Student: The target is a Toprim domain-containing protein from a Candidatus Bathyarchaeota archaeon, and the design is an 82-residue minibinder.

Target sequence: MSDSLQRKIDEIEQLLDNLILETQRGIPIIVEGPRDVLSLKKLQVRGDFFLAKTQGKSFLNVLKEIESSGKDEVILLLDFDKRGKDMTTYLKKNLENRRIRANIIFWKKLLGLIGRDVKDIEGLATYIQTLHKKLGKNVLCQIY

Starting binder: DFRREFFAFIRFAARYGGREFDRYLDALRRARTIEEFLLLFRLFARRFARYAGGGSASPEARRKFDAIFELYRRYAREFRRQ

In silico complex, binder last:
Amino acid sequence: MSDSLQRKIDEIEQLLDNLILETQRGIPIIVEGPRDVLSLKKLQVRGDFFLAKTQGKSFLNVLKEIESSGKDEVILLLDFDKRGKDMTTYLKKNLENRRIRANIIFWKKLLGLIGRDVKDIEGLATYIQTLHKKLGKNVLCQIY
Amino acid sequence: DFRREFFAFIRFAARYGGREFDRYLDALRRARTIEEFLLLFRLFARRFARYAGGGSASPEARRKFDAIFELYRRYAREFRRQ
């Protein structure tokens, strides 16, 4: 039976619920690019997004954008590979130096739960849809 | 206001779910649009359905949940048609 798969899906769904609730409180999310935003919107994660990689803009530009927004906390959801981990470390340090709380809890939990199967946020929505198909869940239980 | 029926059920349901539902209640109170409210209620309803399906909810709570979820489906359908 798929008890461990069900437990994994339950943890992911609880994490996504908590993410939605944080964005409803007005806390923005930093992702790498626009395809990551599309993936999160498919998962009903809405709110303000900042892009760490925008054509023609430097890394310092996104830090300035966040400072100018007046937000005192931001959630980081970058890629799960080596480059994404380095970027997460860099952004966290620079945001905290500017007295902005850098929340990496969602990133760390997702990395631990699915980092072997998913390399970026862009792939998250499709991956979750695949897990739901494996369990044969009915439509009422699937919000994503 | 249609929200009144949903909040009445949510207050009733909080007695069975404990602190797990507090964050959903706070989010629903802060919802600024009907669309946002319906999304948040669906998240709450899914969480409550797992609680009820685990055998922790009384038959009365299950009946009240079924009734309010049917009302949610009606409002969500009507909102979508607009």

Where does the binder sit?

Tutor: It lies along a helix near the target's N-terminus, reaching a nearby loop and the C-terminal end. Every structure and outcome here is computed, and none has been checked by experiment.

Student: The first trial combines L43V, R46K and R47E. What do the original residues touch, and what happens?

Tutor: All sit in binder helix 3. L43 rests on target I20 and I143, and R47 on target Q14. Binder R46 forms a salt bridge with target D17, hydrogen-bonds to Y144 and touches E13 and I143. The combination is predicted to be strongly deleterious. No reliable pose emerges, so the contacts cannot show which mutation is responsible.

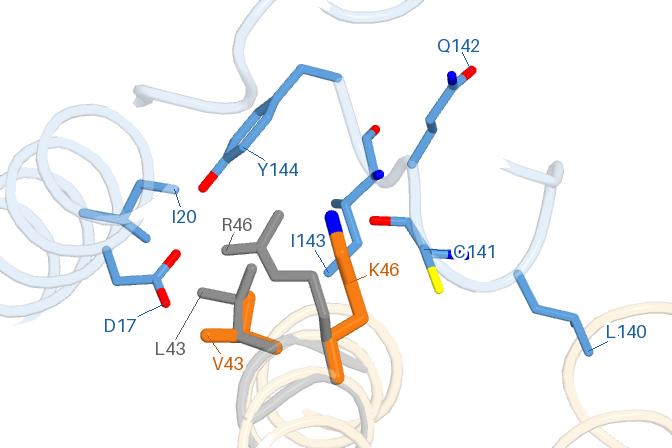
R46K and L43V laid onto the starting pose near target D17, I20, I143 and Y144, with old side chains gray, new ones orange and target residues blue. These views use one predicted model apiece and draw its polar contacts as dashes; some don't hold up in repeat predictions, and the text doesn't count them.

Student: What about R42D?

Tutor: R42, in binder helix 3, lies against target I143. Predicted affinity is far lower, and the binder's placement becomes uncertain. A short, acidic aspartate probably cannot replace arginine's reach or charge.

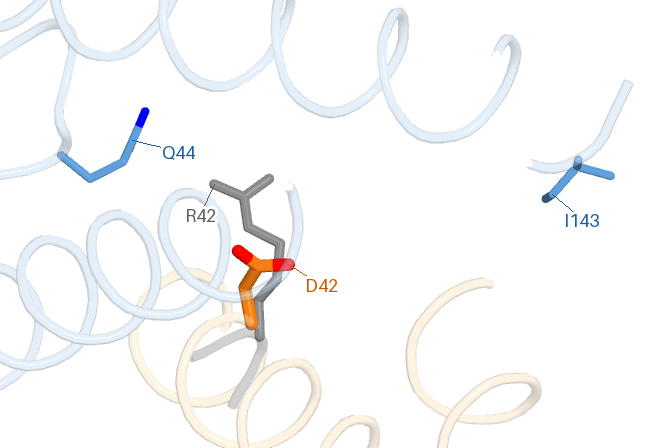
R42D beside target Q44 and I143.

Student: And E35L, in the same helix?

Tutor: Binder E35 forms a salt bridge with target R46. The variant scores far below the start and has no dependable pose. Leucine cannot pair with arginine's positive charge, which suggests that an acid matters here.

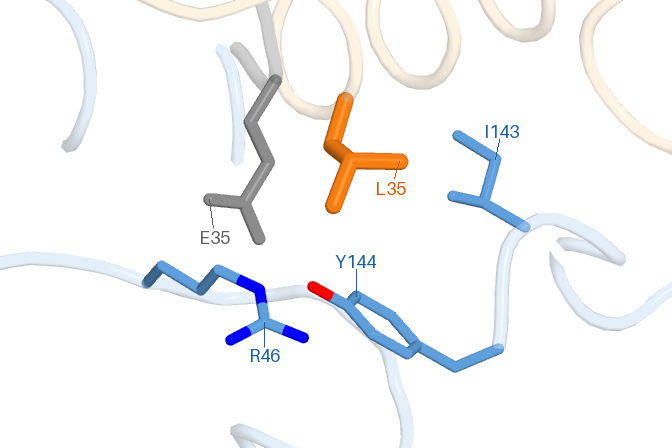
E35L with target R46, I143 and Y144.

Student: What does F69G do?

Tutor: F69, in binder helix 4, leans on target L140. Glycine is predicted to impair binding. It makes no lasting contact, binder R30 stops packing against target R25, and binder R50 loses its salt bridge to target D10. Removing the ring may cost both contact surface and helix stability.

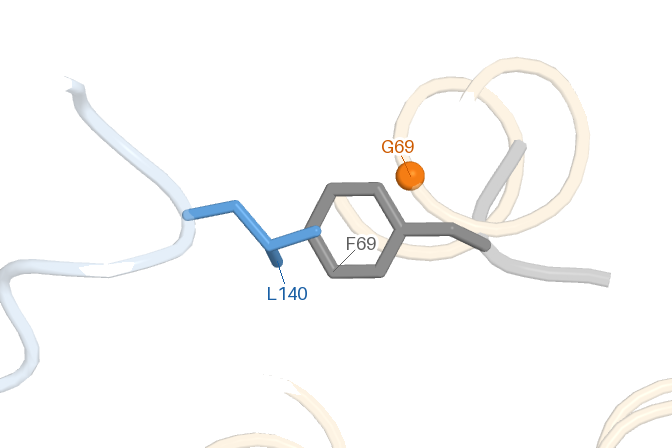
F69G near target L140.

Student: How do L40I, L43T and R50E fare together?

Tutor: Along binder helix 3, L40 touches target Q24, and L43 touches target I20 and I143. Binder R50 pairs with target D10 and E13, close to the positive K137. The set is predicted to impair binding severely, leaving no trustworthy pose. Glutamate facing acids, or polar threonine facing isoleucines, could be the cause, but this trial cannot separate the mutations.

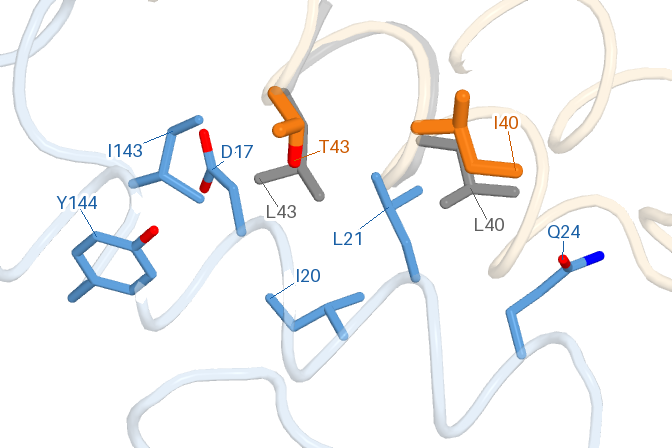
L43T and L40I laid onto the starting pose near target I20, L21, Q24 and I143.

Student: What happens with E36D?

Tutor: E36, in binder helix 3, lies against target Q24 and hydrogen-bonds to it. The mutation is predicted to be beneficial, and this variant becomes the current lead. D36 only grazes target Q24 and R46, but binder R23 gains a salt bridge to target E22 and packs against R25 despite their like charges. Hydrogen bonds from binder R23, Y24 and A27 to target N18, D17 and Q24, respectively, disappear. The shorter acid may let helix 2 settle differently.

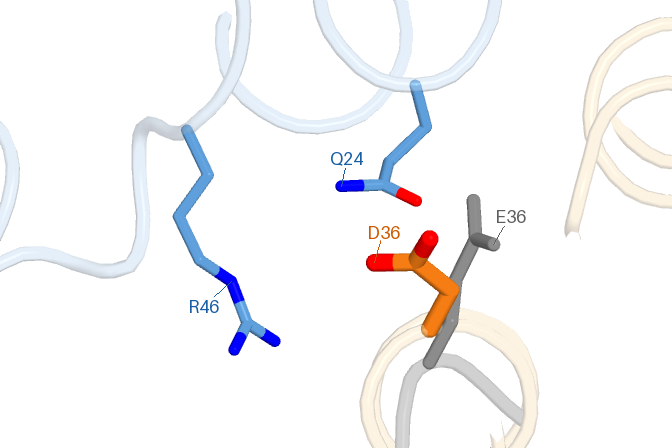
E36D with target Q24 and R46.

Student: With D36 carried forward, what does R23K do?

Tutor: R23, in binder helix 2, touches target L21 and R25 and pairs with E22. Lysine scores far below the current lead. It keeps only the L21 contact. Binder D26 also loses its salt bridge to target R25, binder R30 its hydrogen bond to that residue's backbone, and binder A27 its contact with target Q24. In this background, arginine seems to help seat the whole stretch.

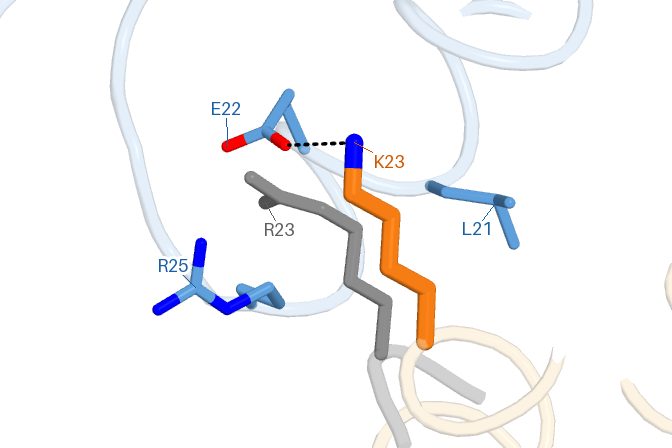
R23K with target L21, E22 and R25.

Student: And D1G?

Tutor: D1 is in the binder's N-terminal loop and has no persistent target contact. Predicted affinity is lower with glycine, which has none either. Binder R23 no longer sits close to the like charge of target R25, but that does not explain the drop.

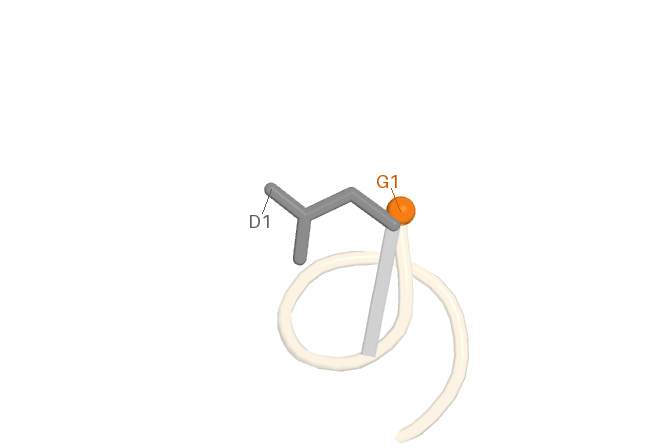
D1G, with no target residue close enough to draw.

Student: The next trial combines R23K, G54A and A57V. How does it go?

Tutor: Binder R23 meets target L21, E22 and R25, while binder G54, in helix 3, and A57, in a loop, make no steady contact. The trio is predicted to be strongly deleterious. K23 touches target L21 and hydrogen-bonds to N18 but misses E22, and the other new residues stay off the target. Binder D26, A27 and R30 lose the same contacts as with R23K alone, so lysine is the likely cause.

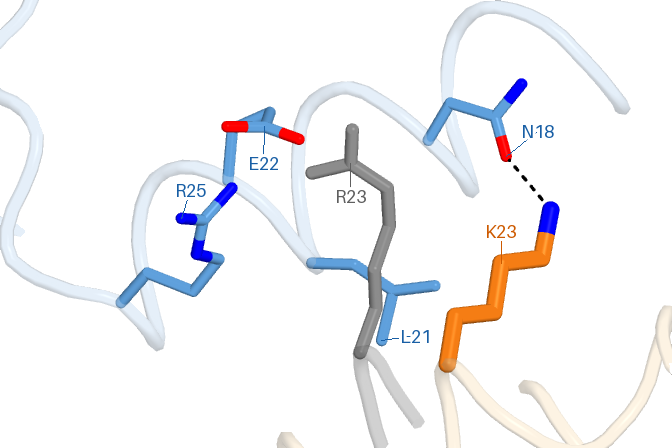
R23K with target N18, L21, E22 and R25.

Student: What about L39P?

Tutor: L39, in binder helix 3, nestles among target I20, Q24, Q44 and R46. With proline, predicted affinity is far lower, and the binder cannot be placed reliably. Proline lacks the backbone NH that a helix uses, so it probably distorts the helix as well as removing leucine's packing.

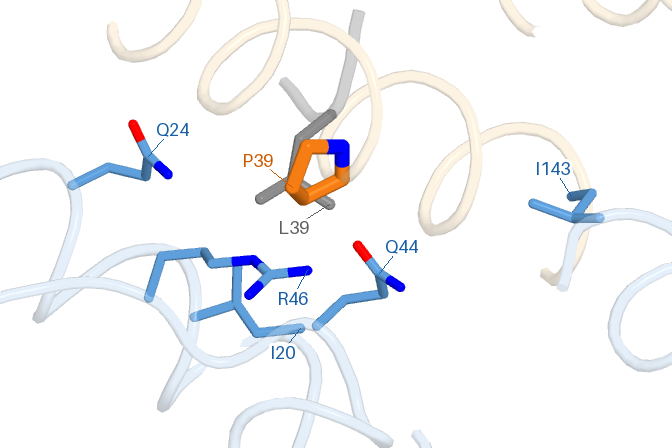
L39P among target I20, Q24, Q44 and R46.

Student: How does F69L compare with the current lead?

Tutor: In that design, binder F69 rests on target C141. The variant scores far below it. L69 makes no lasting contact, binder R23 and A27 lose their packing on target R25 and Q24, and binder D26 loses its salt bridge. Together with the glycine result, this suggests that the position needs the ring's size or shape, beyond simply being hydrophobic.

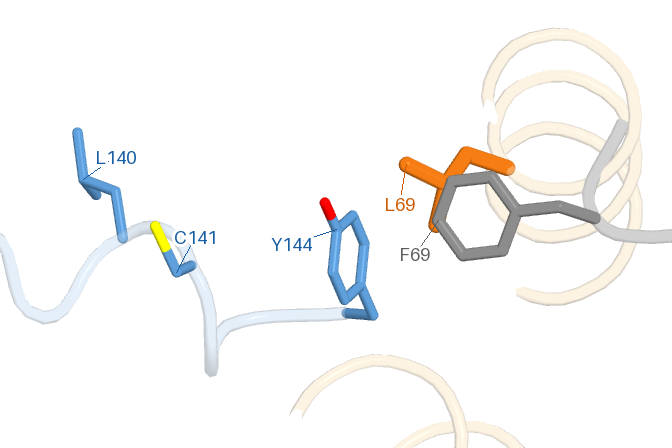
F69L near target L140, C141 and Y144.

Student: And R42K?

Tutor: Binder R42 now touches target C141 and hydrogen-bonds to the backbone of Q142. Lysine is predicted to impair binding. It lies against target I143 instead, without the hydrogen bond. Since the charge is unchanged, arginine's reach and hydrogen-bonding geometry probably matter.

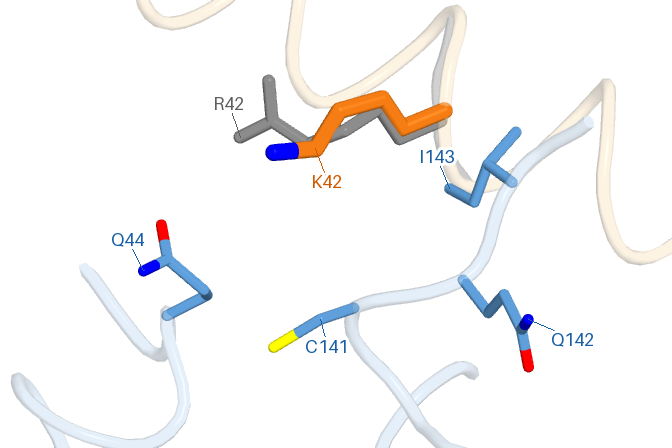
R42K with target Q44, C141, Q142 and I143.

Student: What comes of F21Y, R23K and L43V together?

Tutor: F21, in binder helix 2, has no steady target contact. Binder R23 meets target L21, E22 and R25, and binder L43 covers target D17, I20, L21 and I143. The combination is predicted to improve binding, and all three mutations enter the current lead. Y21 stays off the target, K23 keeps arginine's contacts, including the E22 salt bridge, and V43 touches just D17 and I20. Binder E35 regains its salt bridge to target R46, while the binder's own R46 loses its hydrogen bond to target Y144.

Student: How does that square with the earlier trials containing R23K or L43V?

Tutor: Context apparently matters. The smaller valine or the tyrosine might shift the helices so that lysine reaches target E22, but no single mutation can be credited.

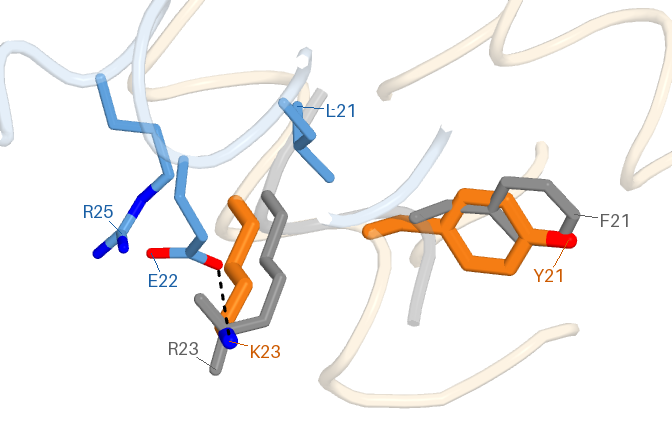
R23K and F21Y with target L21, E22 and R25.

Student: What does F37R do on that background?

Tutor: F37 is in binder helix 3, with no persistent target contact. The variant scores above the current lead and replaces it. R37 does not engage the target either. Binder D36 now packs against target Q24 in place of binder L40, and binder D26 loses its packing on target R25. Binder R30 is no longer near target K71, which might ease repulsion, though the contacts give no clear explanation.

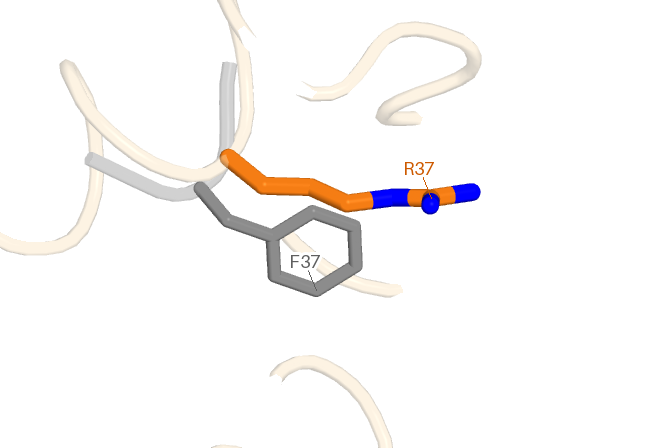
F37R, with no target residue close enough to draw.

Student: And D26E?

Tutor: D26, in binder helix 2, forms a salt bridge with target R25. The mutation is predicted to be neutral and is not kept. E26 holds the bridge and adds packing on R25, while binder R30 again approaches target K71. Either acid seems able to supply the charge.

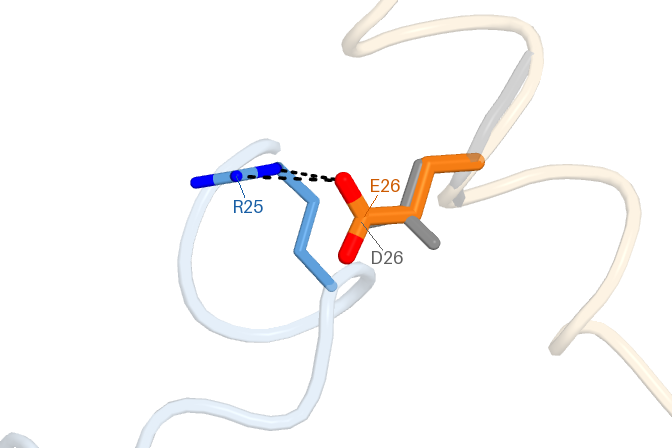
D26E beside target R25.

Student: How about E35D, R47K and A57V?

Tutor: Binder E35 lies against target R46 and forms a salt bridge with it, while binder R47 and A57 have no steady contact here. Predicted affinity is about the same, so the current lead stays. D35 keeps the bridge without the packing, K47 and V57 remain off the target, and binder R42 comes near the like charge of target R46. The preserved pairing probably explains why little changes.

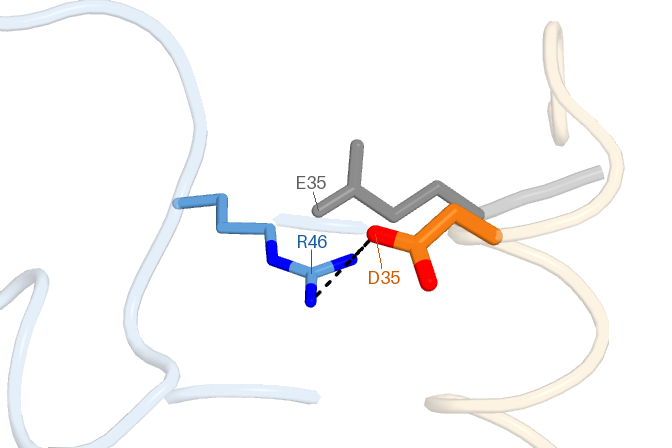
E35D, from the combined variant, beside target R46.

Student: And E35D alone?

Tutor: Starting from the same pairing with target R46, it scores about level with the current lead and is not carried forward. The salt bridge again survives. Set beside E35L, this suggests that charge matters more than length at binder position 35.

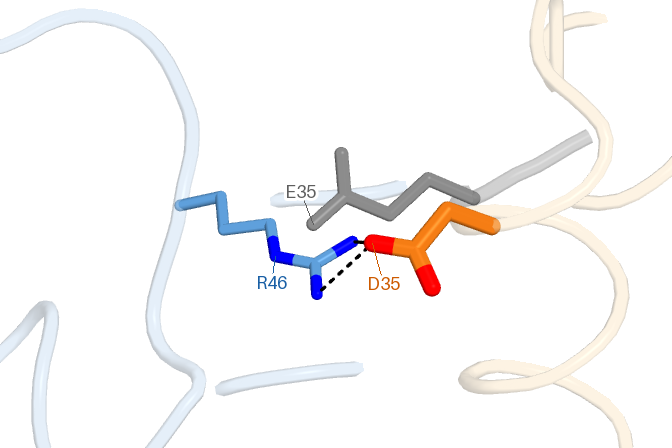
E35D beside target R46.

Student: Which design is best overall?

Tutor: The one carrying F21Y, R23K, E36D, F37R and L43V. It scores far above the start, and its interface is predicted with confidence.

Final binder: DFRREFFAFIRFAARYGGREYDKYLDALRRARTIEDRLLLFRVFARRFARYAGGGSASPEARRKFDAIFELYRRYAREFRRQ

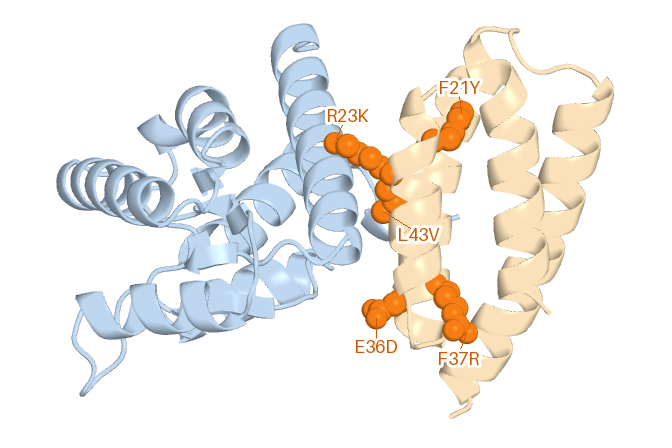
The whole final complex, with the target pale blue, the binder pale orange and side chains that differ from the start as orange spheres.

Student: So what does this target want from a binder?

Tutor: The predictions favor a hydrophobic center bordered by matching charges. Binder L39 and V43 cover target I20, binder Y24 covers target L21, and binder Y72 rests on target Y144. Acids at binder positions 35 and 36 pair with target R46, and one at binder position 26 pairs with target R25. Either acid serves at 26 and 35, while aspartate is preferred at 36.

Among the basic residues, binder K23 pairs with target E22, binder R46 pairs with target D17, and binder R30 hydrogen-bonds to the backbone of target R25. Lysine at 23 is favored only alongside F21Y and L43V, and scores far below arginine in the other settings tried. The predictions also favor keeping binder R42, which ends up hydrogen-bonded to target Q44, and F69, although it has no steady contact in the final complex. R37 is favored without touching the target.

They disfavor proline at binder position 39, leucine at 35, aspartate or lysine at 42, smaller side chains at 69 and, for unclear reasons, glycine at 1. Charge reversals at 47 and 50 are suspect too, though they appear only alongside other mutations.